Student: The target is a PIN domain-containing protein from Halobacteriales, possibly just one domain of it, and the binder is a nanobody.

Target: MNCLDSSFLIDYLNGRSAAQTFLDDHPTEAFYTPSLVLFELYDGLVEHTDRMLDEFDDSLDWVTPMPFTAASSREAIKIKQELKANGTPVNLKDVFIAGTVREVGGTIVTRDGHFEHIEGLPVENY

Starting design: QVQLVESGGGLVQAGGSLRLSCAASGSGLNIYAMGWYRQAPGKQRELVAAIIMILSTEYADSVKGRFTLSRDNAKNTVYLQMNSLKPEDTAVYYCNVRADGDYWGQGTQVTVSS

Computed backbone of the complex, before any changes:
């Protein structure tokens, strides 16, 4: 279950070749993104016009949103405690994203190294 | 942290042309938008043109047909080609990059003489 993070979607929407190459290498796969990733991207775009949100949604109609649920929340708090136990700085946004993905057994597709410290969460770089 | 390098301003006669450049640098740039704003003395800063990812390019009504904003994605650089310049275009032009925050260039003066 390929779960795209903010870095991937921003690279894709900027036309950067690494993101497009990843999609070309996985032509039959379904792609997902946590709802908090979508919030991050909406927040980055809202300063221009409300209409950009509609165009953004249209540009990503091939990506299925993943809700943040009670189950996601329980998984996120486990991740937060694991990071504290390891002395790793806690970023709540990353914890919520990771909780959403790990709860369903997904893989995060990302350029960032932030998720590499989270046990039991596969990370794929592109 | 994003750093912006602006160039291309100056003095030009009405009807002339100028090309502004703005290069954004930094590690792992998560760019949502790049563009130009301008501010004339005693006026509020206004949008001139912005490229919003691959989704759209927006222009102020006062510059449509005269100004063209383009982007070099490999260099995270935008270019504002300003043709048919008018004295009313006289302002300080600021590069703006929206990423993990709002970043502004130091500004470059454009002066259009009649």
């Amino acid at each position: 279950m390929n779960c795209l993070d903010s870095s991937f979607l921003i690279d894709y929407l900027n036309g950067r070749s690494a993101a497009q190459t990843f999609l070309d290498d996985h032509p039959t796969e379904a792609f997902y993104t946590p709802s908090l990733v979508l919030f991050e991207l909406y927040d980055g775009l809202v300063e221009h016009t409300d209409r950009m949100l509609d165009e953004f949604d249209d540009s990503l109609d091939w990506v299925t949103p993943m809700p943040f649920t009670a189950a996601s929340s329980r998984e996120a708090i486990k991740i937060k405690q694991e990071l504290k136990a390891n002395g790793t700085p806690v970023n709540l946004k990353d914890v919520f994203i990771a909780g959403t993905v790990r709860e369903v057994g997904g893989t995060i597709v990302t350029r960032d190294g932030h998720f590499e410290h989270i046990e039991g969460l596969p990370v794929e770089n592109y | 942290q994003v750093q912006l390098v602006e160039s291309g301003g100056g003095l030009v006669q009405a009807g002339g042309s100028l090309r502004l450049s703005c290069a954004a640098s930094g590690s792992g740039l998560n760019i949502y938008a790049m563009g130009w704003y301008r501010q004339a003395p005693g006026k509020q800063r206004e949008l001139v043109a912005a490229i919003i990812m691959i989704l759209s390019t927006e222009y102020a009504d006062s510059v449509k047909g005269r100004f063209t904003l383009s982007r070099d994605n490999a260099k995270n650089t935008v270019y504002l080609q300003m043709n048919s310049l008018k004295p009313e275009d006289t302002a300080v032009y600021y590069c703006n990059v929206r990423a993990d925050g709002d970043y502004w260039g130091q500004g470059t003066q454009v002066t259009v003489s009649s």

How does the nanobody sit?

Tutor: Its CDR1 and CDR2 loops lie against a mostly helical surface, including the target's hydrophobic Ile10, Leu13, Leu41, Leu45, Met52 and Phe56. CDR3 and the framework add polar contacts. Numbering is sequential along each chain, with no antibody scheme. Every structure and effect on binding here comes from computer prediction, not measurement.

Student: What does the first candidate do, with arginine in place of the binder's Tyr32?

Tutor: This CDR1 tyrosine rests against target Ile10, Leu41, Gly44 and Leu45 and hydrogen-bonds to the backbone of target Glu40. The modelled interface deteriorates sharply. Arginine forms a salt bridge with Glu40 but leaves both leucines, so charge pairing seems a poor trade for hydrophobic packing.

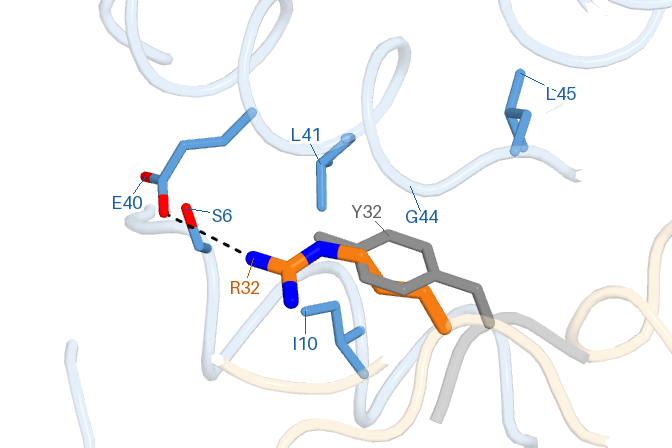
Arginine in place of binder Tyr32 near target Glu40, Leu41 and Leu45, with the old side chain gray, the new orange and the target blue. Only one of the repeated predictions is pictured each time, with dashes for its possible hydrogen bonds; the discussion ignores those that don't recur across predictions.

Student: And tyrosine in place of binder Asn30, arginine in place of Met53 and aspartate in place of Glu58?

Tutor: Asn30 touches target Ile10 and hydrogen-bonds to target Arg111. In CDR2, Met53 contacts target Ile10 and Leu13, while Glu58 has no lasting partner. The predicted loss is large. No reliable binding arrangement emerges, so no one substitution can be blamed.

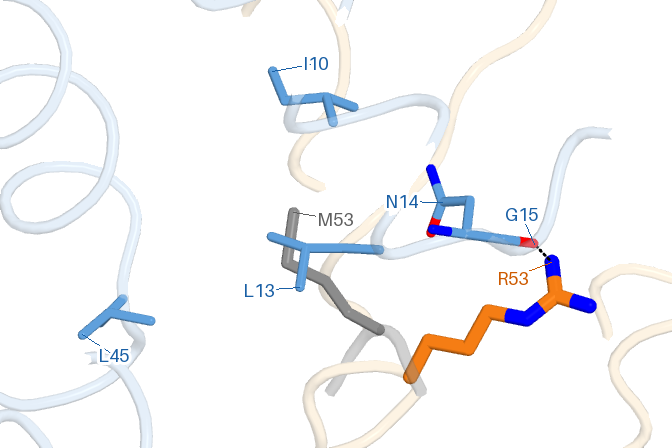
Arginine in place of binder Met53, with target Ile10, Leu13 and Leu45.

Student: What about methionine in place of binder Tyr32?

Tutor: This replaces the ring lying among target Ile10, Leu41, Gly44 and Leu45. The modelled interface improves, making this the running best. Methionine keeps those contacts and gives up the hydrogen bond to target Glu40. A flexible nonpolar chain probably fits the hollow better.

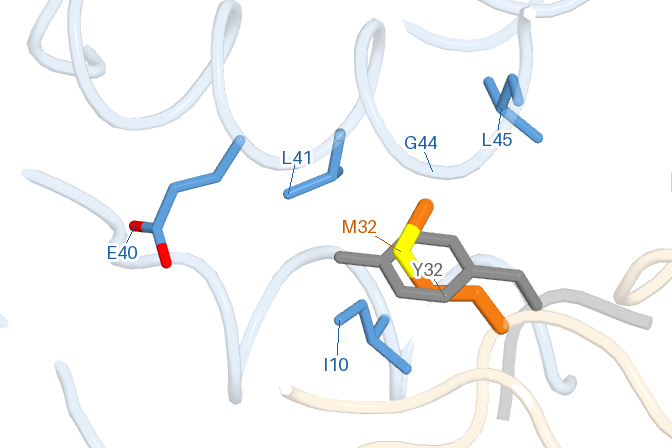
Methionine in place of binder Tyr32, with target Ile10, Leu41, Gly44 and Leu45.

Student: Valine in place of binder Ile52?

Tutor: That CDR2 residue leans on target His48 and Met52. The prediction hardly moves, and isoleucine stays. Valine reaches the same partners, so the extra carbon appears dispensable.

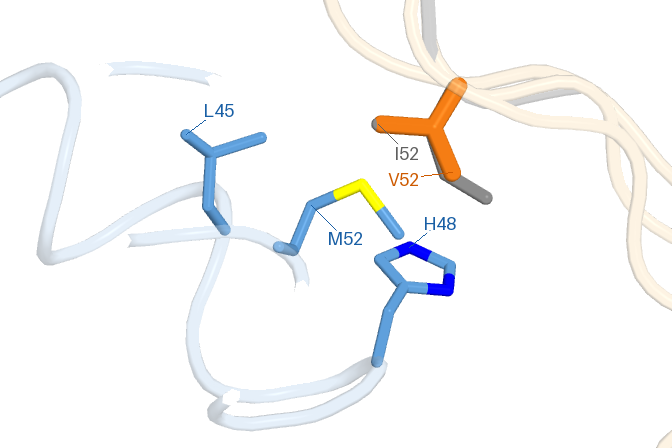
Valine in place of binder Ile52, with target His48 and Met52.

Student: How does tryptophan in place of binder Leu55 fare?

Tutor: This CDR2 leucine sits against target Leu45, Met52 and Phe56. The substitution is predicted to impair binding severely. Tryptophan adds target Leu13, but binder Met32 loses target Leu45 and binder Met53 loses target Ile10. Its bulk may push its neighbours out of position.

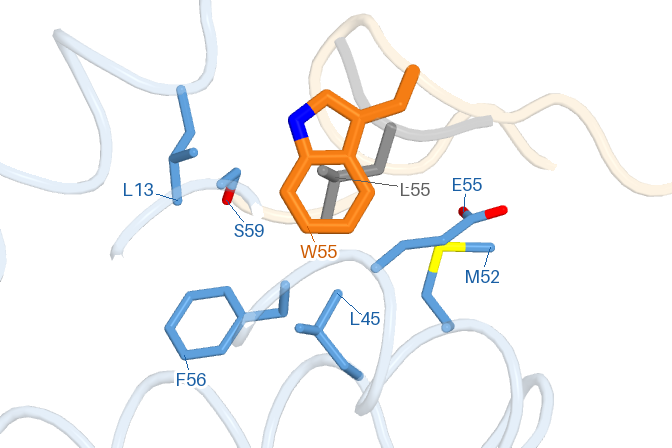
Tryptophan in place of binder Leu55, with target Leu13, Leu45, Met52 and Phe56.

Student: Suppose the binder has serine in place of Gly28, glycine in place of Asn30 and valine in place of Ile52?

Tutor: Gly28, in CDR1, grazes target Arg111. Asn30 hydrogen-bonds to that arginine and touches target Ser7 and Ile10, while Ile52 meets target His48 and Met52. The result is a predicted loss. Ser28 gains a backbone hydrogen bond to Arg111, but Gly30 makes only faint contact. Valine is neutral alone, which points toward the CDR1 pair.

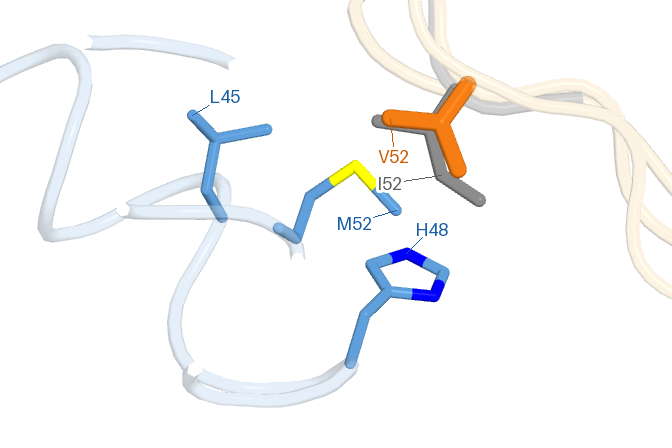
Valine in place of binder Ile52, with target Leu45, His48 and Met52.

Student: And valine in place of binder Leu29, glycine in place of Leu55 and lysine in place of Arg98?

Tutor: Leu29 has a backbone hydrogen bond to target Arg111, and Leu55 contacts target Leu45, Met52 and Phe56. Arg98, in CDR3, touches target Glu47 and hydrogen-bonds to the backbone of target Gly44. The modelled interface deteriorates badly. Both hydrogen bonds disappear and Gly55 has no steady contact, so each substitution could contribute.

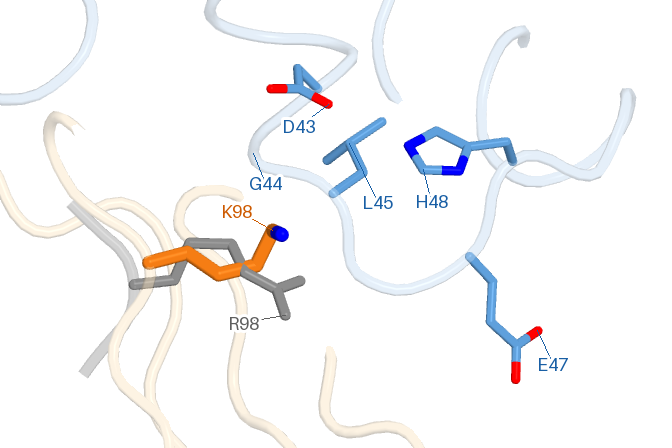
Lysine in place of binder Arg98, with target Gly44 and Glu47.

Student: What of isoleucine in place of binder Leu29, lysine in place of Ile31 and leucine in place of Ser56?

Tutor: The backbones of Leu29 and Ile31 hydrogen-bond to target Arg111 and Asn14 respectively, and Ser56 touches target Met52. A heavy loss is predicted. The nanobody has no dependable placement, leaving no contacts to explain why.

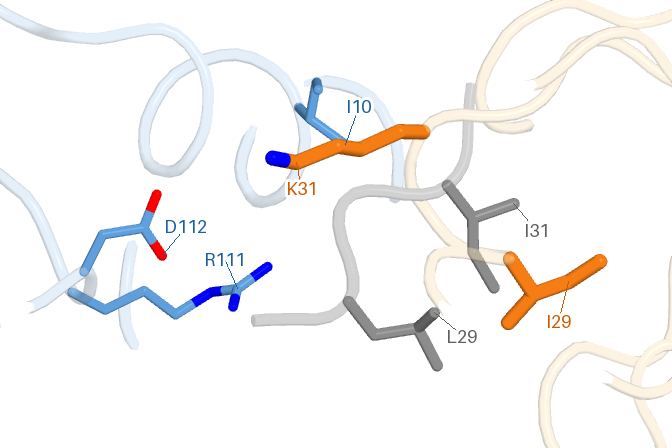
Lysine in place of binder Ile31 and isoleucine in place of Leu29, with target Ile10, Arg111 and Asp112.

Student: Asparagine in place of binder Ile54?

Tutor: This CDR2 isoleucine lies against target Leu13 and Asn14, with a backbone-to-backbone hydrogen bond to Leu13. The substitution is predicted to improve binding and joins Met32 in the running best. Asparagine keeps those contacts and adds a side-chain hydrogen bond to the Leu13 backbone. A small amide likely suits the exposed backbone where this target helix ends.

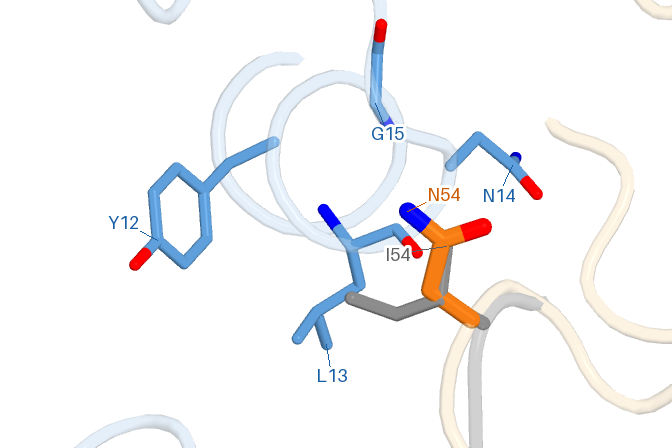
Asparagine in place of binder Ile54, with target Leu13 and Asn14.

Student: How about isoleucine in place of binder Met32, valine in place of Ile52 and serine in place of Arg98?

Tutor: Met32 fills the hollow by target Leu41, and Ile52 meets target His48 and Met52. Arg98 hydrogen-bonds to target Gly44 and here forms a salt bridge with target Glu47. The modelled interface deteriorates. Ile32 misses Leu41, and Ser98 trades arginine's contacts for a hydrogen bond to His48. Either could matter, while valine keeps its partners.

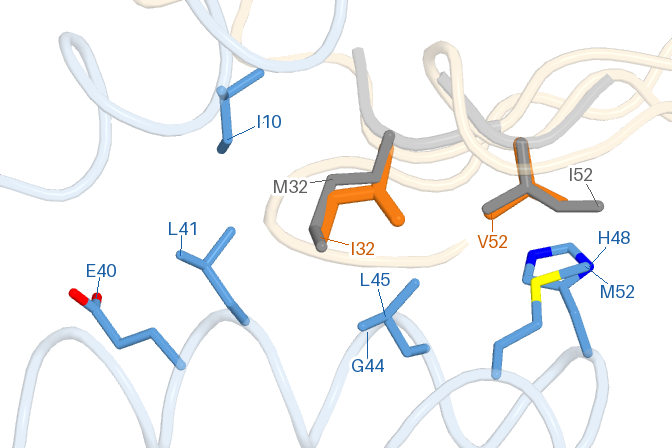
Isoleucine in place of binder Met32 and valine in place of Ile52, with target Leu41, Leu45, His48 and Met52.

Student: Aspartate in place of binder Gly28?

Tutor: The glycine only brushes target Arg111. Predicted binding is essentially unchanged, so the running best stands. Aspartate lands near the like-charged target Asp112 and forms no salt bridge with Arg111, which may explain the lack of benefit.

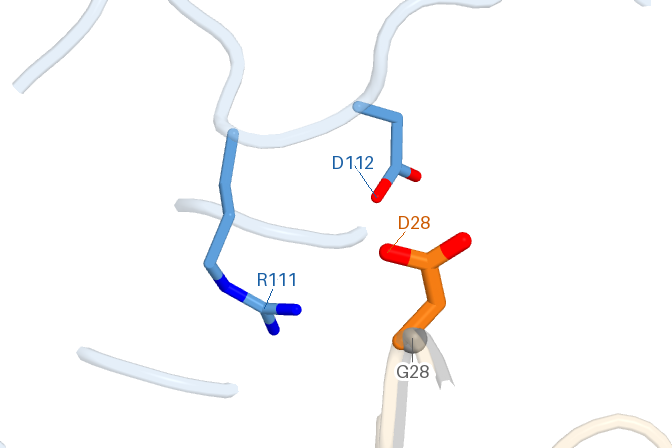
Aspartate in place of binder Gly28, with target Arg111 and Asp112.

Student: What happens with isoleucine in place of binder Met53?

Tutor: The methionine spans target Ile10, Leu13 and Asn14. There is a steep predicted loss. Isoleucine gains target Phe56 but loses Ile10, and neighbouring CDR2 contacts shift. Both side chains are hydrophobic, so reach and shape probably make the difference.

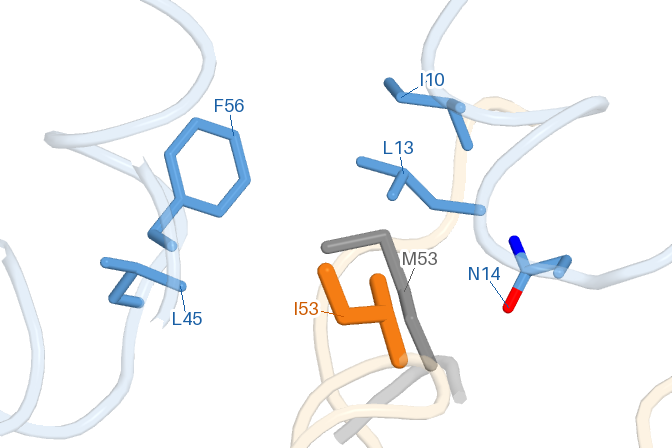
Isoleucine in place of binder Met53, with target Ile10, Leu13, Asn14 and Phe56.

Student: Glycine in place of binder Ser56?

Tutor: The serine rests on target Met52. The modelled interface holds about level, and serine is kept. Glycine scarcely reaches Met52, but binder Glu58 now touches it, perhaps compensating.

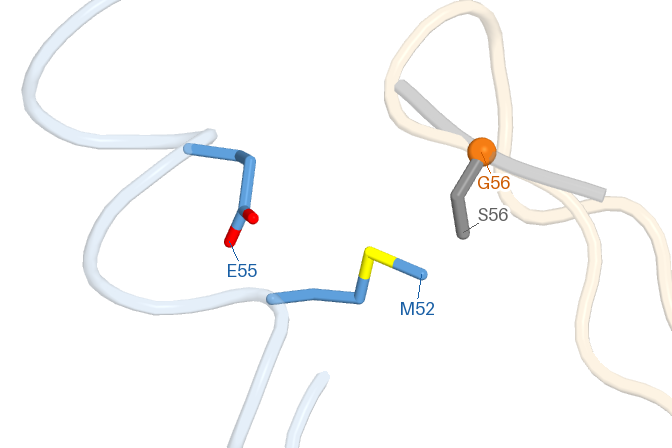
Glycine in place of binder Ser56, with target Met52 and Glu55.

Student: And aspartate in place of binder Gly28, glycine in place of Ser56 and serine in place of Ala99 together?

Tutor: Gly28 skims target Arg111, Ser56 touches target Met52, and Ala99 in CDR3 has no stable contact. This candidate brings a predicted gain, and all three substitutions enter the running best. None of the new residues makes a firm contact, though binder Leu55 shifts from target Met52 to target Glu55. The contacts don't explain the gain. The first two are neutral singly, but Ser99 is never tried alone, so the credit stays with the combination.

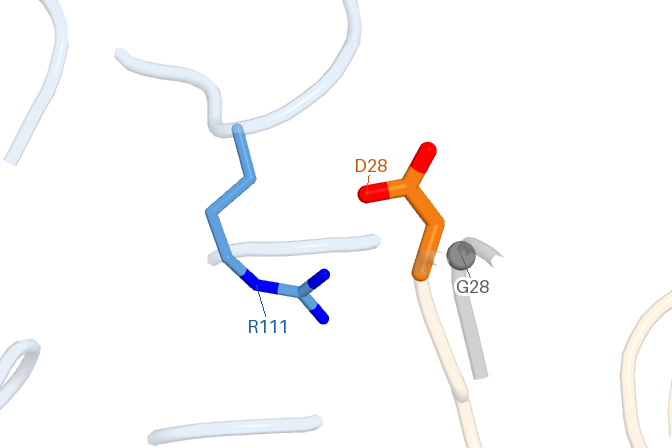
Aspartate in place of binder Gly28, with target Arg111.

Student: What about isoleucine in place of binder Met32, phenylalanine in place of Met53 and serine in place of Asn54?

Tutor: Met32 contacts target Ile10, Leu41, Gly44 and Leu45, while Met53 and Asn54 cover target Leu13 and Asn14, with Met53 also reaching Ile10. The set is predicted to impair binding. Ile32 keeps only Gly44, Phe53 leaves Asn14 for target Leu45 and Phe56, and Ser54 moves its side-chain hydrogen bond from Leu13 to Asn14. Thinner packing at position 32 is one possible cause.

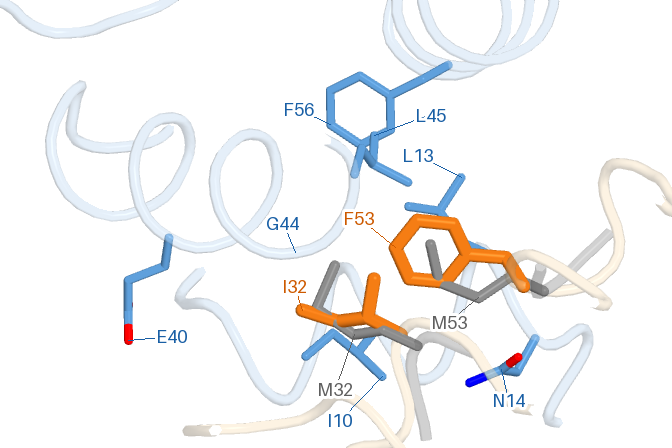
Phenylalanine in place of binder Met53 and isoleucine in place of Met32, with target Ile10, Leu13, Gly44, Leu45 and Phe56.

Student: And tyrosine in place of binder Met32, restoring the starting residue?

Tutor: Methionine is touching target Ile10, Leu41, Gly44 and Leu45. The modelled interface deteriorates. Tyrosine misses Leu45 and does not recover its hydrogen bond to target Glu40, again suggesting that the flexible chain fits better.

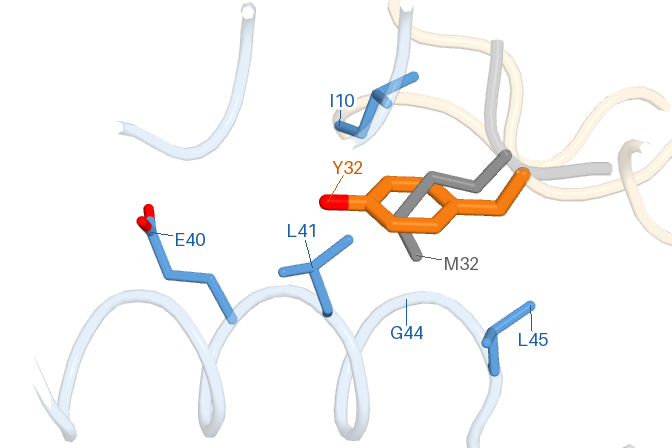
Tyrosine in place of binder Met32, with target Ile10, Leu41, Gly44 and Leu45.

Student: Tyrosine in place of binder Met53?

Tutor: That methionine still lies across target Ile10, Leu13 and Asn14. A loss is predicted. Tyrosine reaches target Leu45 and Phe56 and hydrogen-bonds to the backbone of target Leu41, but leaves Ile10 and Asn14. Binder Met32 also loses Leu41 and Leu45, so the ring may be crowding it.

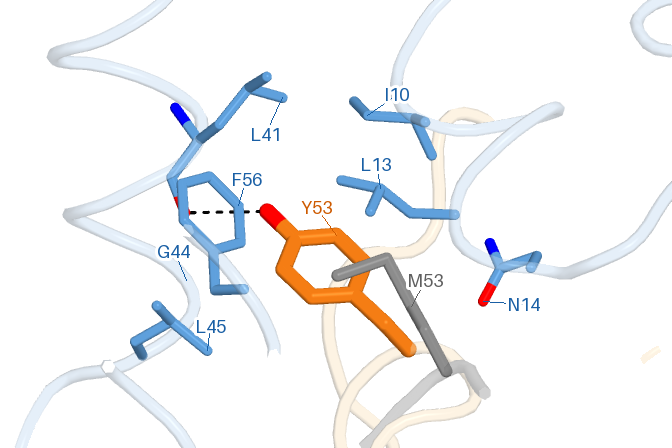
Tyrosine in place of binder Met53, with target Leu13, Leu41, Leu45 and Phe56.

Student: How does alanine in place of binder Leu55 do?

Tutor: Leucine now contacts target Leu45, Glu55 and Phe56. The modelled interface deteriorates greatly. Alanine touches only target Met52, and binder Asn54 loses its side-chain hydrogen bond. Taken with tryptophan, this suggests a space sized for a medium hydrophobic residue.

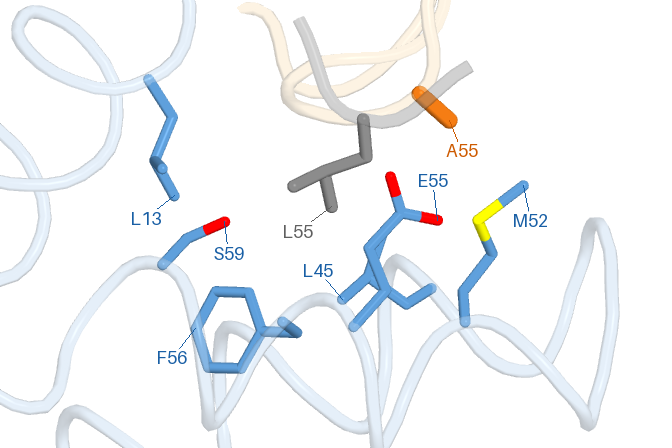
Alanine in place of binder Leu55, with target Leu45, Met52, Glu55 and Phe56.

Student: And tyrosine in place of binder Asn54?

Tutor: Asparagine hydrogen-bonds to target Leu13 through both backbone and side chain, and touches target Asn14. The predicted loss is large. Tyrosine keeps the backbone bond and reaches target Gly15 but lacks the side-chain bond. Isoleucine lacks it too, so the ring's bulk may add to the cost.

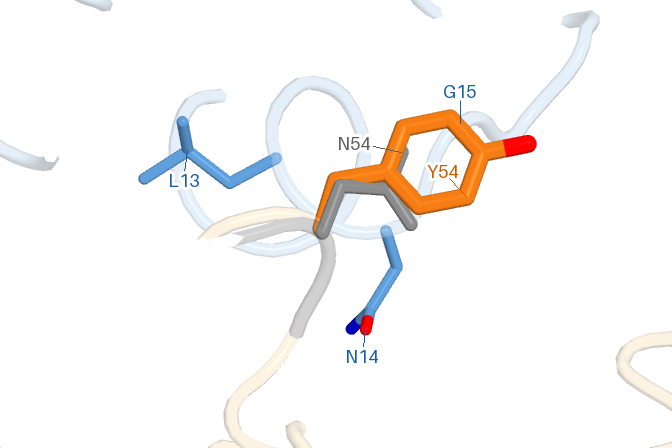
Tyrosine in place of binder Asn54, with target Leu13, Asn14 and Gly15.

Student: Which design is best overall?

Tutor: The one carrying Asp28, Met32, Asn54, Gly56 and Ser99. Its modelled interface is confidently placed and far better than the starting one.

Final design: QVQLVESGGGLVQAGGSLRLSCAASGSDLNIMAMGWYRQAPGKQRELVAAIIMNLGTEYADSVKGRFTLSRDNAKNTVYLQMNSLKPEDTAVYYCNVRSDGDYWGQGTQVTVSS

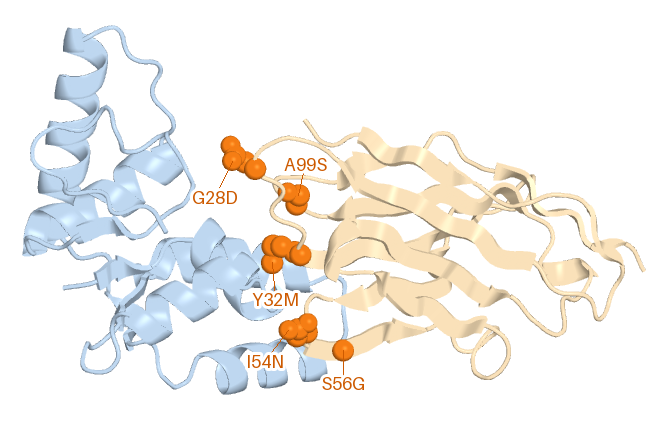
The whole final complex, with the target pale blue, the binder pale orange and side chains that differ from the start as orange spheres.

Student: So what does this target want from a binder?

Tutor: The predictions favor a closely fitted hydrophobic centre. That means flexible methionines at binder positions 32 and 53, covering target Ile10, Leu13, Leu41 and Leu45, and leucine at 55 against target Leu45 and Phe56. At 54 they favor a small amide that hydrogen-bonds to the target's Leu13 backbone.

Around that centre, the best design keeps binder Asn30 on target Arg111, Arg98 on target Gly44 and Glu47, and framework Arg71, Asn73 and Asn76 on target Asn14 and Arg16, though none is tested alone. Binder positions 28, 52 and 56 tolerate the modest changes tried.

The predictions argue against arginine at 32, isoleucine at 53, alanine at 55, and the large rings tried singly at 32, 53, 54 and 55. Here, an added contact tends not to pay when it displaces the central packing.